Scientist: The target is an actinomycete enzyme of the mycothiol-dependent maleylpyruvate isomerase family. Its site is a helical stretch with neighbouring strands and loops, and the binder is a nanobody, numbered sequentially.

Target: MEQFAHGQDIADALGTRLERGASMAHLVVFAVLTRDFGYQSRGLTPPAEEFRFEITGPSGEVWAYGPEDAEQRVSGPAEDFCLLVTRRRHRDDLAVTATGSLADHWLDVAQAYRGPAGPGRQPGQFARVTV

Starting nanobody: QVQLQESGGGSVQPGGSLTLSCAASGYDDSMLIDGWFRQAPGKENEGVAAILIDTGRATYADSVKGRFTISRDNAKDTVYLRMNSLKPEDTAIYYCASFRLDLDSWELERYWGQGTQVTVSS

The two are predicted to dock like this:
Amino acid sequence: MEQFAHGQDIADALGTRLERGASMAHLVVFAVLTRDFGYQSRGLTPPAEEFRFEITGPSGEVWAYGPEDAEQRVSGPAEDFCLLVTRRRHRDDLAVTATGSLADHWLDVAQAYRGPAGPGRQPGQFARVTV
Amino acid sequence: QVQLQESGGGSVQPGGSLTLSCAASGYDDSMLIDGWFRQAPGKENEGVAAILIDTGRATYADSVKGRFTISRDNAKDTVYLRMNSLKPEDTAIYYCASFRLDLDSWELERYWGQGTQVTVSS
């Protein structure tokens, strides 16, 4: 006999469903604000230039942060961007792109958490099937 | 247990100003970011402004840059959103949120207030 324990379990499930669409938007803001963590964890100096982030949400809306005229730019689908900044996929397996050498290097060091970077993922480890 | 309470919402005419406040309790050292997000009818949740708790570094959405200012009083655990030059498209429910990233599950742990309505209309 399967039973939900209480109304709290139902409310938690509803809250989780409502939050899933917003989860990527929140992690995008988090990752933009914590841009410098990947440099700091490696003893590197963060770039002085601000980056422009243009991240496409699941409904096609673009979430944009940073100066519109920035030379250093990062763009791509929100899901791919989130996988990048949590270091769950290598940039070569993702549709995240960069303009400018500083933003390009950031794709290798992006890390939306404090502490050691860890080994990361290898190219091709989770190759995307593109349609 | 983290609890967040927004206040300061209301109705104003275009060009008006409001300041939202978010009082927090139950914070611990793992909370990294406070932010303001908004939900307009028929639109996805949008990040408006966010601030790193320890350094005060902030970021803003294009739509509010130059008009909105986020700030934090660390002694009171209160985050503010000063909104100037309000436009009808700023009409939304505004939510205070606080975040940390769970490194084991890679899920963003979020704590929300109940929201406060901001309405900009003539």

Colleague: Every structure and binding verdict here is a prediction from a modelled interface, not a measurement.

Scientist: The first trial makes I33L, A50E and L101W in the nanobody. What happens?

Colleague: It ranks far worse. Originally, binder Ile33 in CDR1 and Leu101 in CDR3 flank target Phe30, while Ala50 in CDR2 grazes target Val29 and Leu33. The variant has no reliable pose; added charge or bulk may fit poorly there.

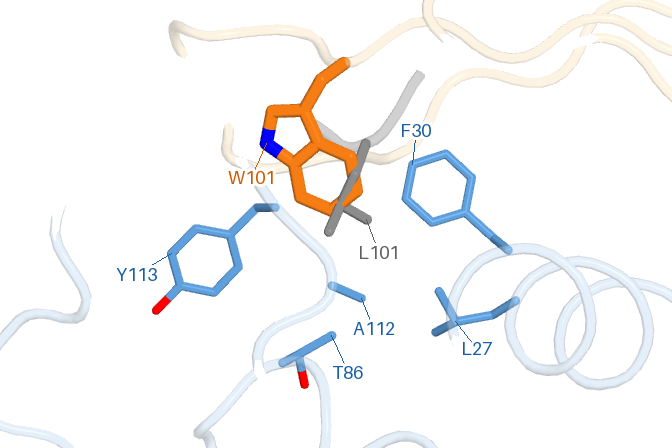
L101W on the earlier pose near target Phe30 and Tyr113, with the old side chain gray, the new orange and target residues blue. Throughout, dashed lines are the polar contacts of just the one model drawn; a bond that most other predictions lack is treated as absent in the text.

Scientist: What about I33F with F99S?

Colleague: The ranking hardly moves, so the start remains the running best. The new phenylalanine adds target His26 to its contacts, while serine in CDR3 gives up packing on His26 and Phe30. The effects may cancel.

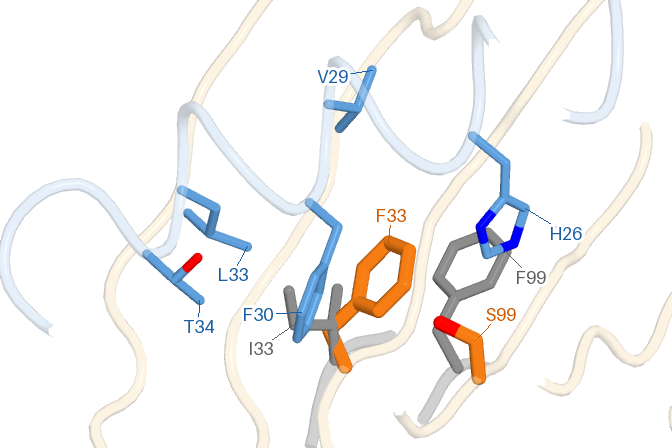
I33F and F99S near target His26, Phe30 and Leu33.

Scientist: And L32T, L101I and R110D?

Colleague: They are level by the score and are not kept. Threonine and isoleucine preserve the old packing on target Phe30. Aspartate loses arginine's salt bridge to target Glu19 and hydrogen bond to His26, suggesting those are dispensable here.

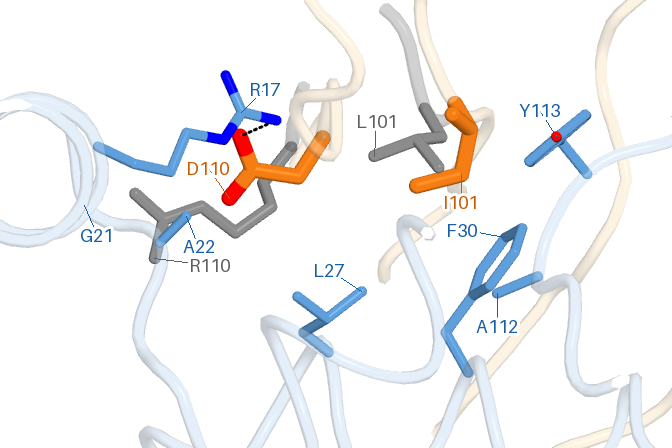
L101I and R110D near target Ala22, Phe30 and Tyr113.

Scientist: How do A50R and L52I fare in CDR2?

Colleague: They are predicted to weaken binding. Both pack on target Leu33, and isoleucine adds Phe37, but the nanobody adopts a different pose. Arginine may need more room than alanine's site offers.

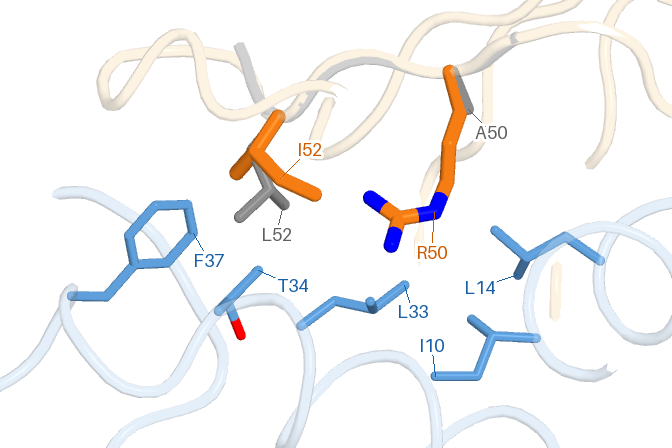
A50R and L52I near target Leu33 and Phe37, with the old binder laid onto the new pose.

Scientist: What of L103T and W106P in CDR3?

Colleague: This pair ranks better and becomes the running best. Threonine lets go of target Tyr113, and proline keeps only Tyr113 of tryptophan's partners. The pose shifts, however, adding framework packing on target Ala25, Gly57 and Ser59, which may explain the gain.

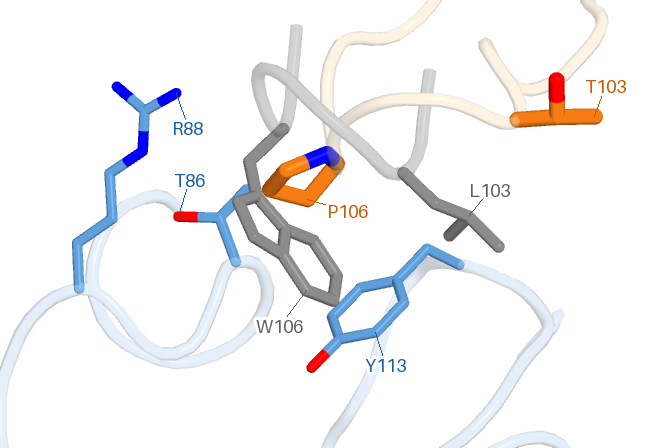
W106P and L103T near target Thr86, Arg88 and Tyr113, with the old binder laid onto the new pose.

Scientist: From there, L52I, L101I and P106L?

Colleague: The result is inferior by the score. Positions 52 and 106 keep their partners, while 101 trades target Arg114 for Ala112. These small differences do not clearly explain the decline.

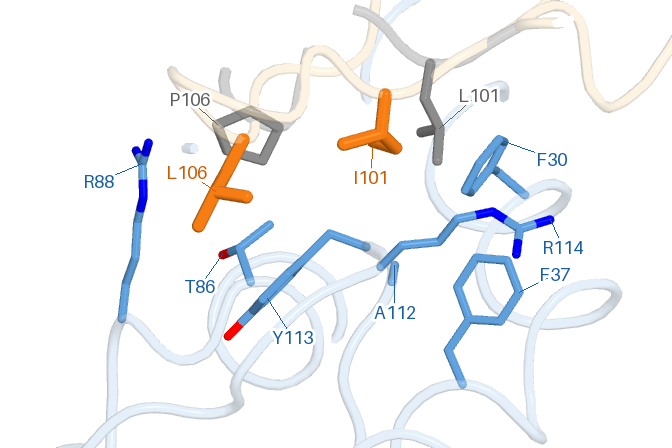
L101I and P106L near target Phe30, Tyr113 and Arg114.

Scientist: What do F99T and R110Y do?

Colleague: They rank worse. Threonine hydrogen-bonds to target His26, but tyrosine loses arginine's bonds to Ser23 and His26. Binder Leu101 also leaves target Phe30 and binder Leu108 leaves His26, so packing on the helix may be looser.

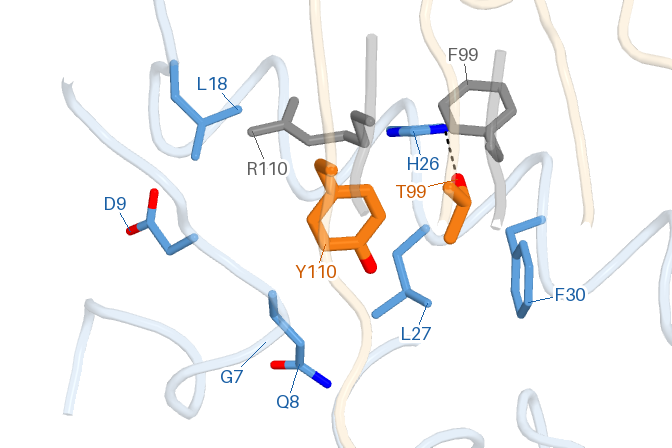
R110Y and F99T near target His26, Leu27 and Phe30.

Scientist: And T59R with L101I?

Colleague: Predicted binding weakens greatly, and no dependable pose emerges. Binder Thr59 rests on target Leu33 in the running best, where a long, charged arginine may not fit. L101I appears in an earlier neutral trial, making T59R the likelier cause.

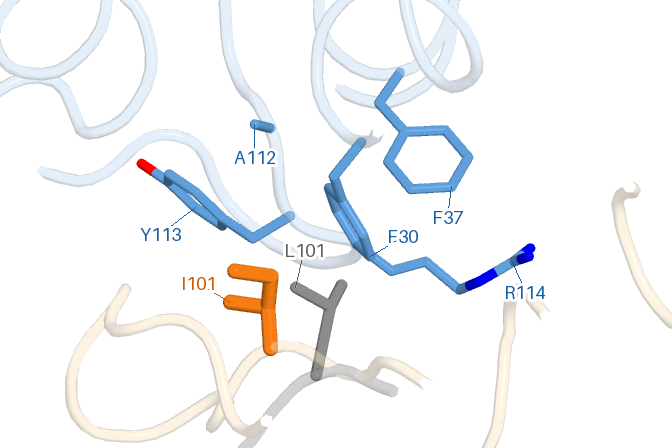
L101I near target Phe30, Tyr113 and Arg114.

Scientist: How about A50F, I51Y and L101P?

Colleague: That combination is far inferior by the score. Phenylalanine packs on target Val29 and tyrosine still only brushes Leu33, but proline loses Tyr113 and Arg114. Binder Gly47 also loses its backbone bond to target Tyr65, so the disruption reaches the framework.

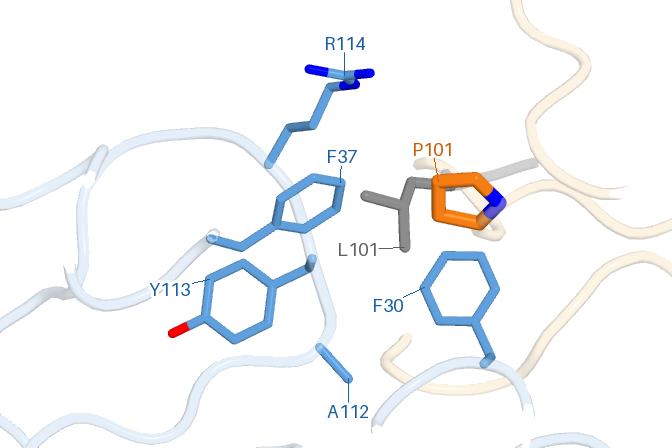
L101P near target Phe30, Tyr113 and Arg114.

Scientist: What follows from I51F and E107N?

Colleague: They are predicted to strengthen binding, and both carry forward. Position 51 still skims target Leu33, and asparagine just reaches Arg88, where glutamate has no stable contact. Binder Arg110 regains its salt bridge to target Glu19, but the cause of the gain is unclear.

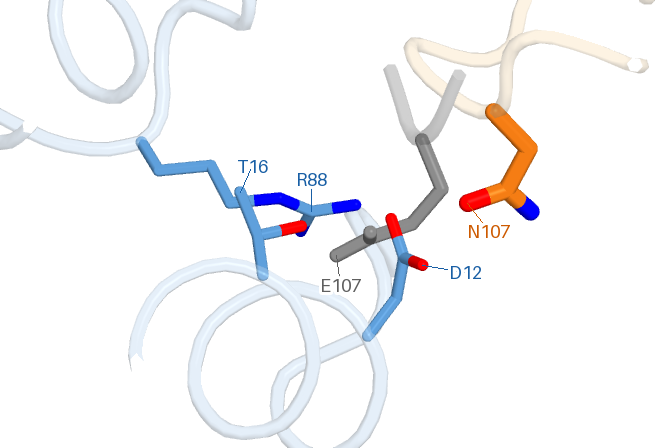
E107N near target Asp12, Thr16 and Arg88.

Scientist: And D104E with S105V?

Colleague: The pair ranks worse. Neither position holds a lasting target contact before or after, so contacts offer no explanation. Branched valine might restrict the CDR3 backbone.

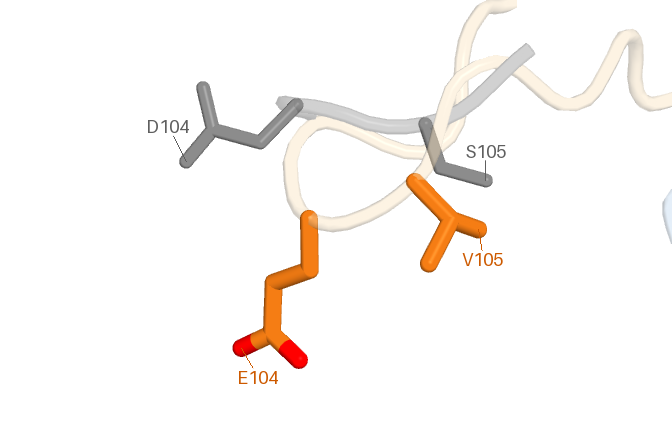
D104E and S105V, with the old binder laid onto the new pose and no target residue close enough to draw.

Scientist: What happens with I33L and T59Q?

Colleague: They rank far worse. Leucine keeps isoleucine's partners, and glutamine even adds target Val32, Tyr65 and a bond to Gly66's backbone, while binder Phe37 loses target Ala25. Both longer replacements for binder Thr59 accompany large drops, but so does I33L each time, leaving the cause unresolved.

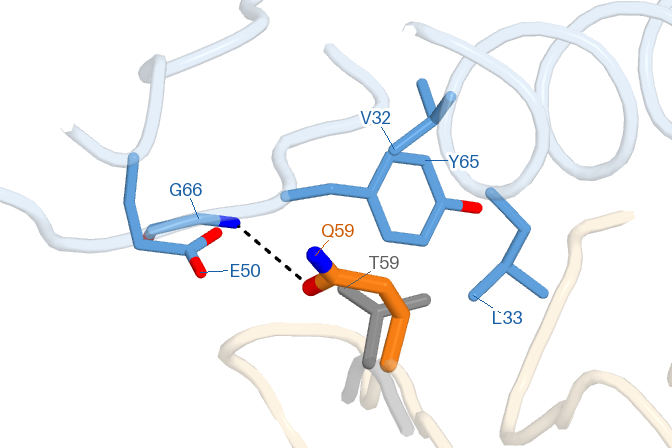
T59Q near target Val32, Leu33, Tyr65 and Gly66.

Scientist: And I33V with A97V?

Colleague: Predicted binding is about unchanged, so neither is kept. Valine at 33 still covers target Phe30 and Leu33, and valine at 97 packs on His26, which alanine only grazes. Lost contacts from binder Leu101 and Arg110 may offset that.

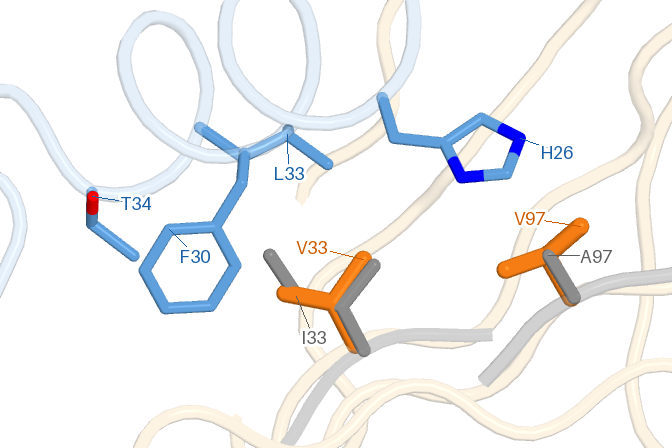
I33V and A97V near target His26, Phe30 and Leu33.

Scientist: What about D54S and L108Y?

Colleague: They rank about the same, and the running best stands. Serine drops a marginal contact with target Arg114. Tyrosine retains leucine's packing on target Leu27 and Phe30 and bonds to Leu27's backbone, so a ring seems tolerable here.

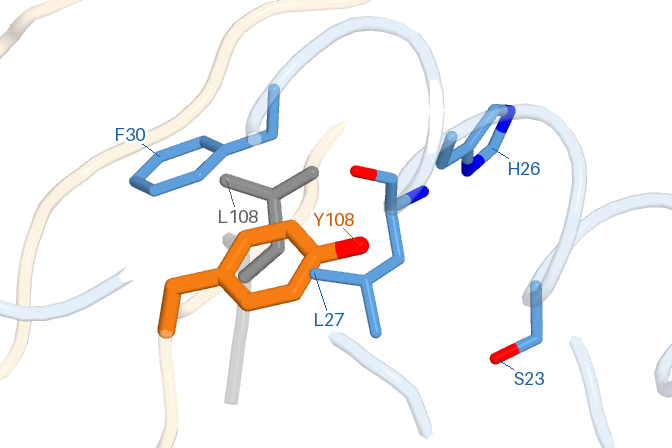
L108Y near target His26, Leu27 and Phe30.

Scientist: How do F51K, S105G and P106W fare?

Colleague: They are superior by the score and form the new running best. Lysine remains peripheral. Glycine makes backbone hydrogen bonds with target Arg114 and Gly115, which serine does not, and tryptophan extends proline's Tyr113 contact to Gly115 and Pro116. Glycine's flexibility may let the loops meet, though no mutation is isolated.

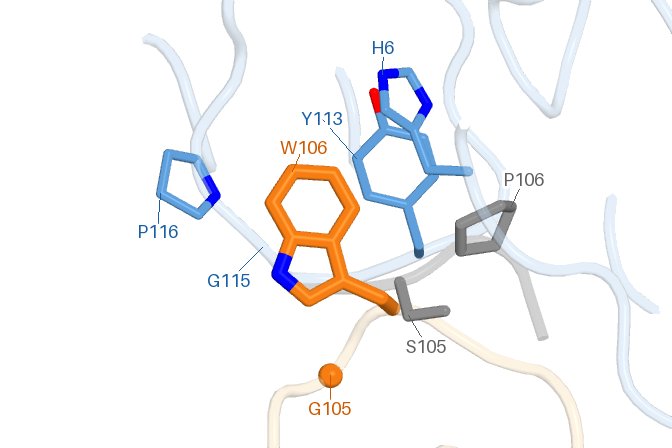
P106W and S105G near target Tyr113, Gly115 and Pro116, with the old binder laid onto the new pose.

Scientist: And D102N with Y111R?

Colleague: They are predicted to weaken binding. Both original residues only brush the target, near its N-terminus, yet the pose shifts and binder Gly105 loses its backbone bonds. They may help position CDR3 indirectly.

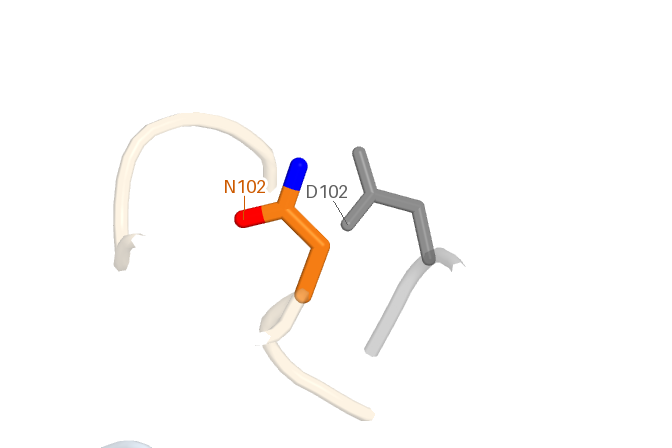
D102N, with the old binder laid onto the new pose and no target residue close enough to draw.

Scientist: What of R57N and L108F?

Colleague: This variant ranks worse. Asparagine removes a positive charge near target Arg35, and phenylalanine keeps leucine's partners, so neither looks harmful locally. Binder Leu101 moves from target Tyr113 to Phe37, which may matter.

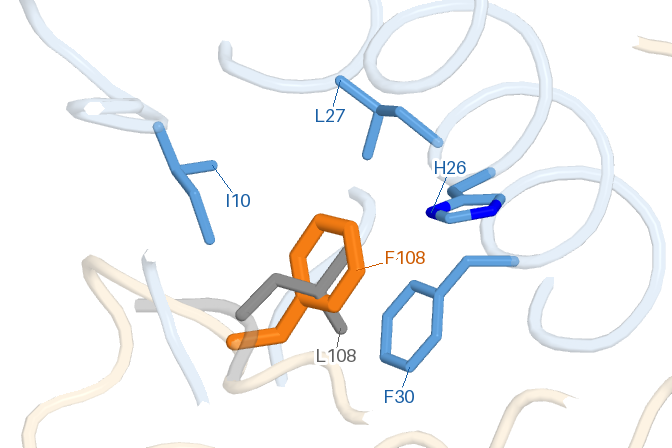
L108F near target His26, Leu27 and Phe30.

Scientist: And L108D with E109D?

Colleague: They are far inferior by the score. The aspartates abandon packing on target Leu27, Phe30 and Met1, and binder Gly105's backbone bonds disappear. A short, charged side chain probably cannot replace leucine against that hydrophobic patch.

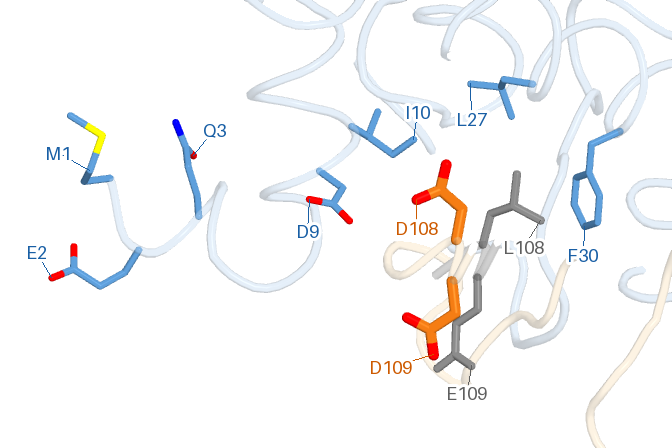
L108D and E109D near target Met1, Leu27 and Phe30.

Scientist: Which design is best overall?

Colleague: The one carrying I51K, L103T, S105G and E107N, with Trp106 restored. It ranks far better than the start, and its interface is confidently predicted.

Final nanobody: QVQLQESGGGSVQPGGSLTLSCAASGYDDSMLIDGWFRQAPGKENEGVAAKLIDTGRATYADSVKGRFTISRDNAKDTVYLRMNSLKPEDTAIYYCASFRLDTDGWNLERYWGQGTQVTVSS

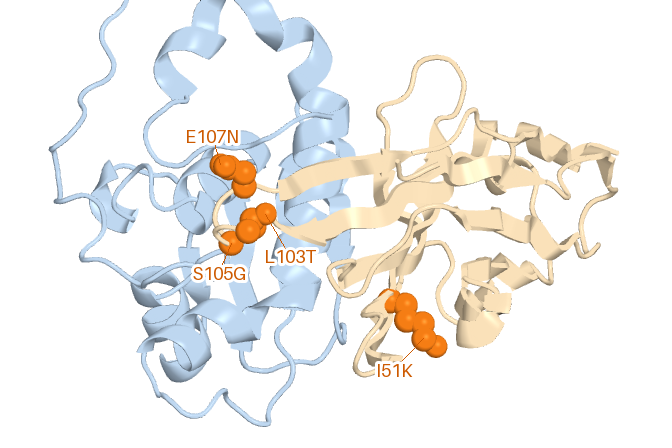
The final complex, with the target pale blue, the binder pale orange and side chains that differ from the start as orange spheres.

Scientist: So what does this target want?

Colleague: The predictions favor hydrophobic cover for target Leu27, Phe30 and Leu33, supplied by binder Leu32, Ile33, Leu52, Phe99, Leu101 and Leu108. Binder Phe37, Arg110 and Trp112 surround target His26, while framework Glu44, Gly47 and Asp62 make polar contacts with target Ser59, Tyr65 and Arg52. Against the target loop from Tyr113 to Pro116, they favor flexible glycine at binder position 105 beside a broad tryptophan at 106.

They also favor keeping binder Ala50 and Thr59 small. Avoid charge at 108, proline or tryptophan at 101, and leucine at 33, remembering that each appears only alongside other mutations. Extra contacts alone do not ensure stronger predicted binding.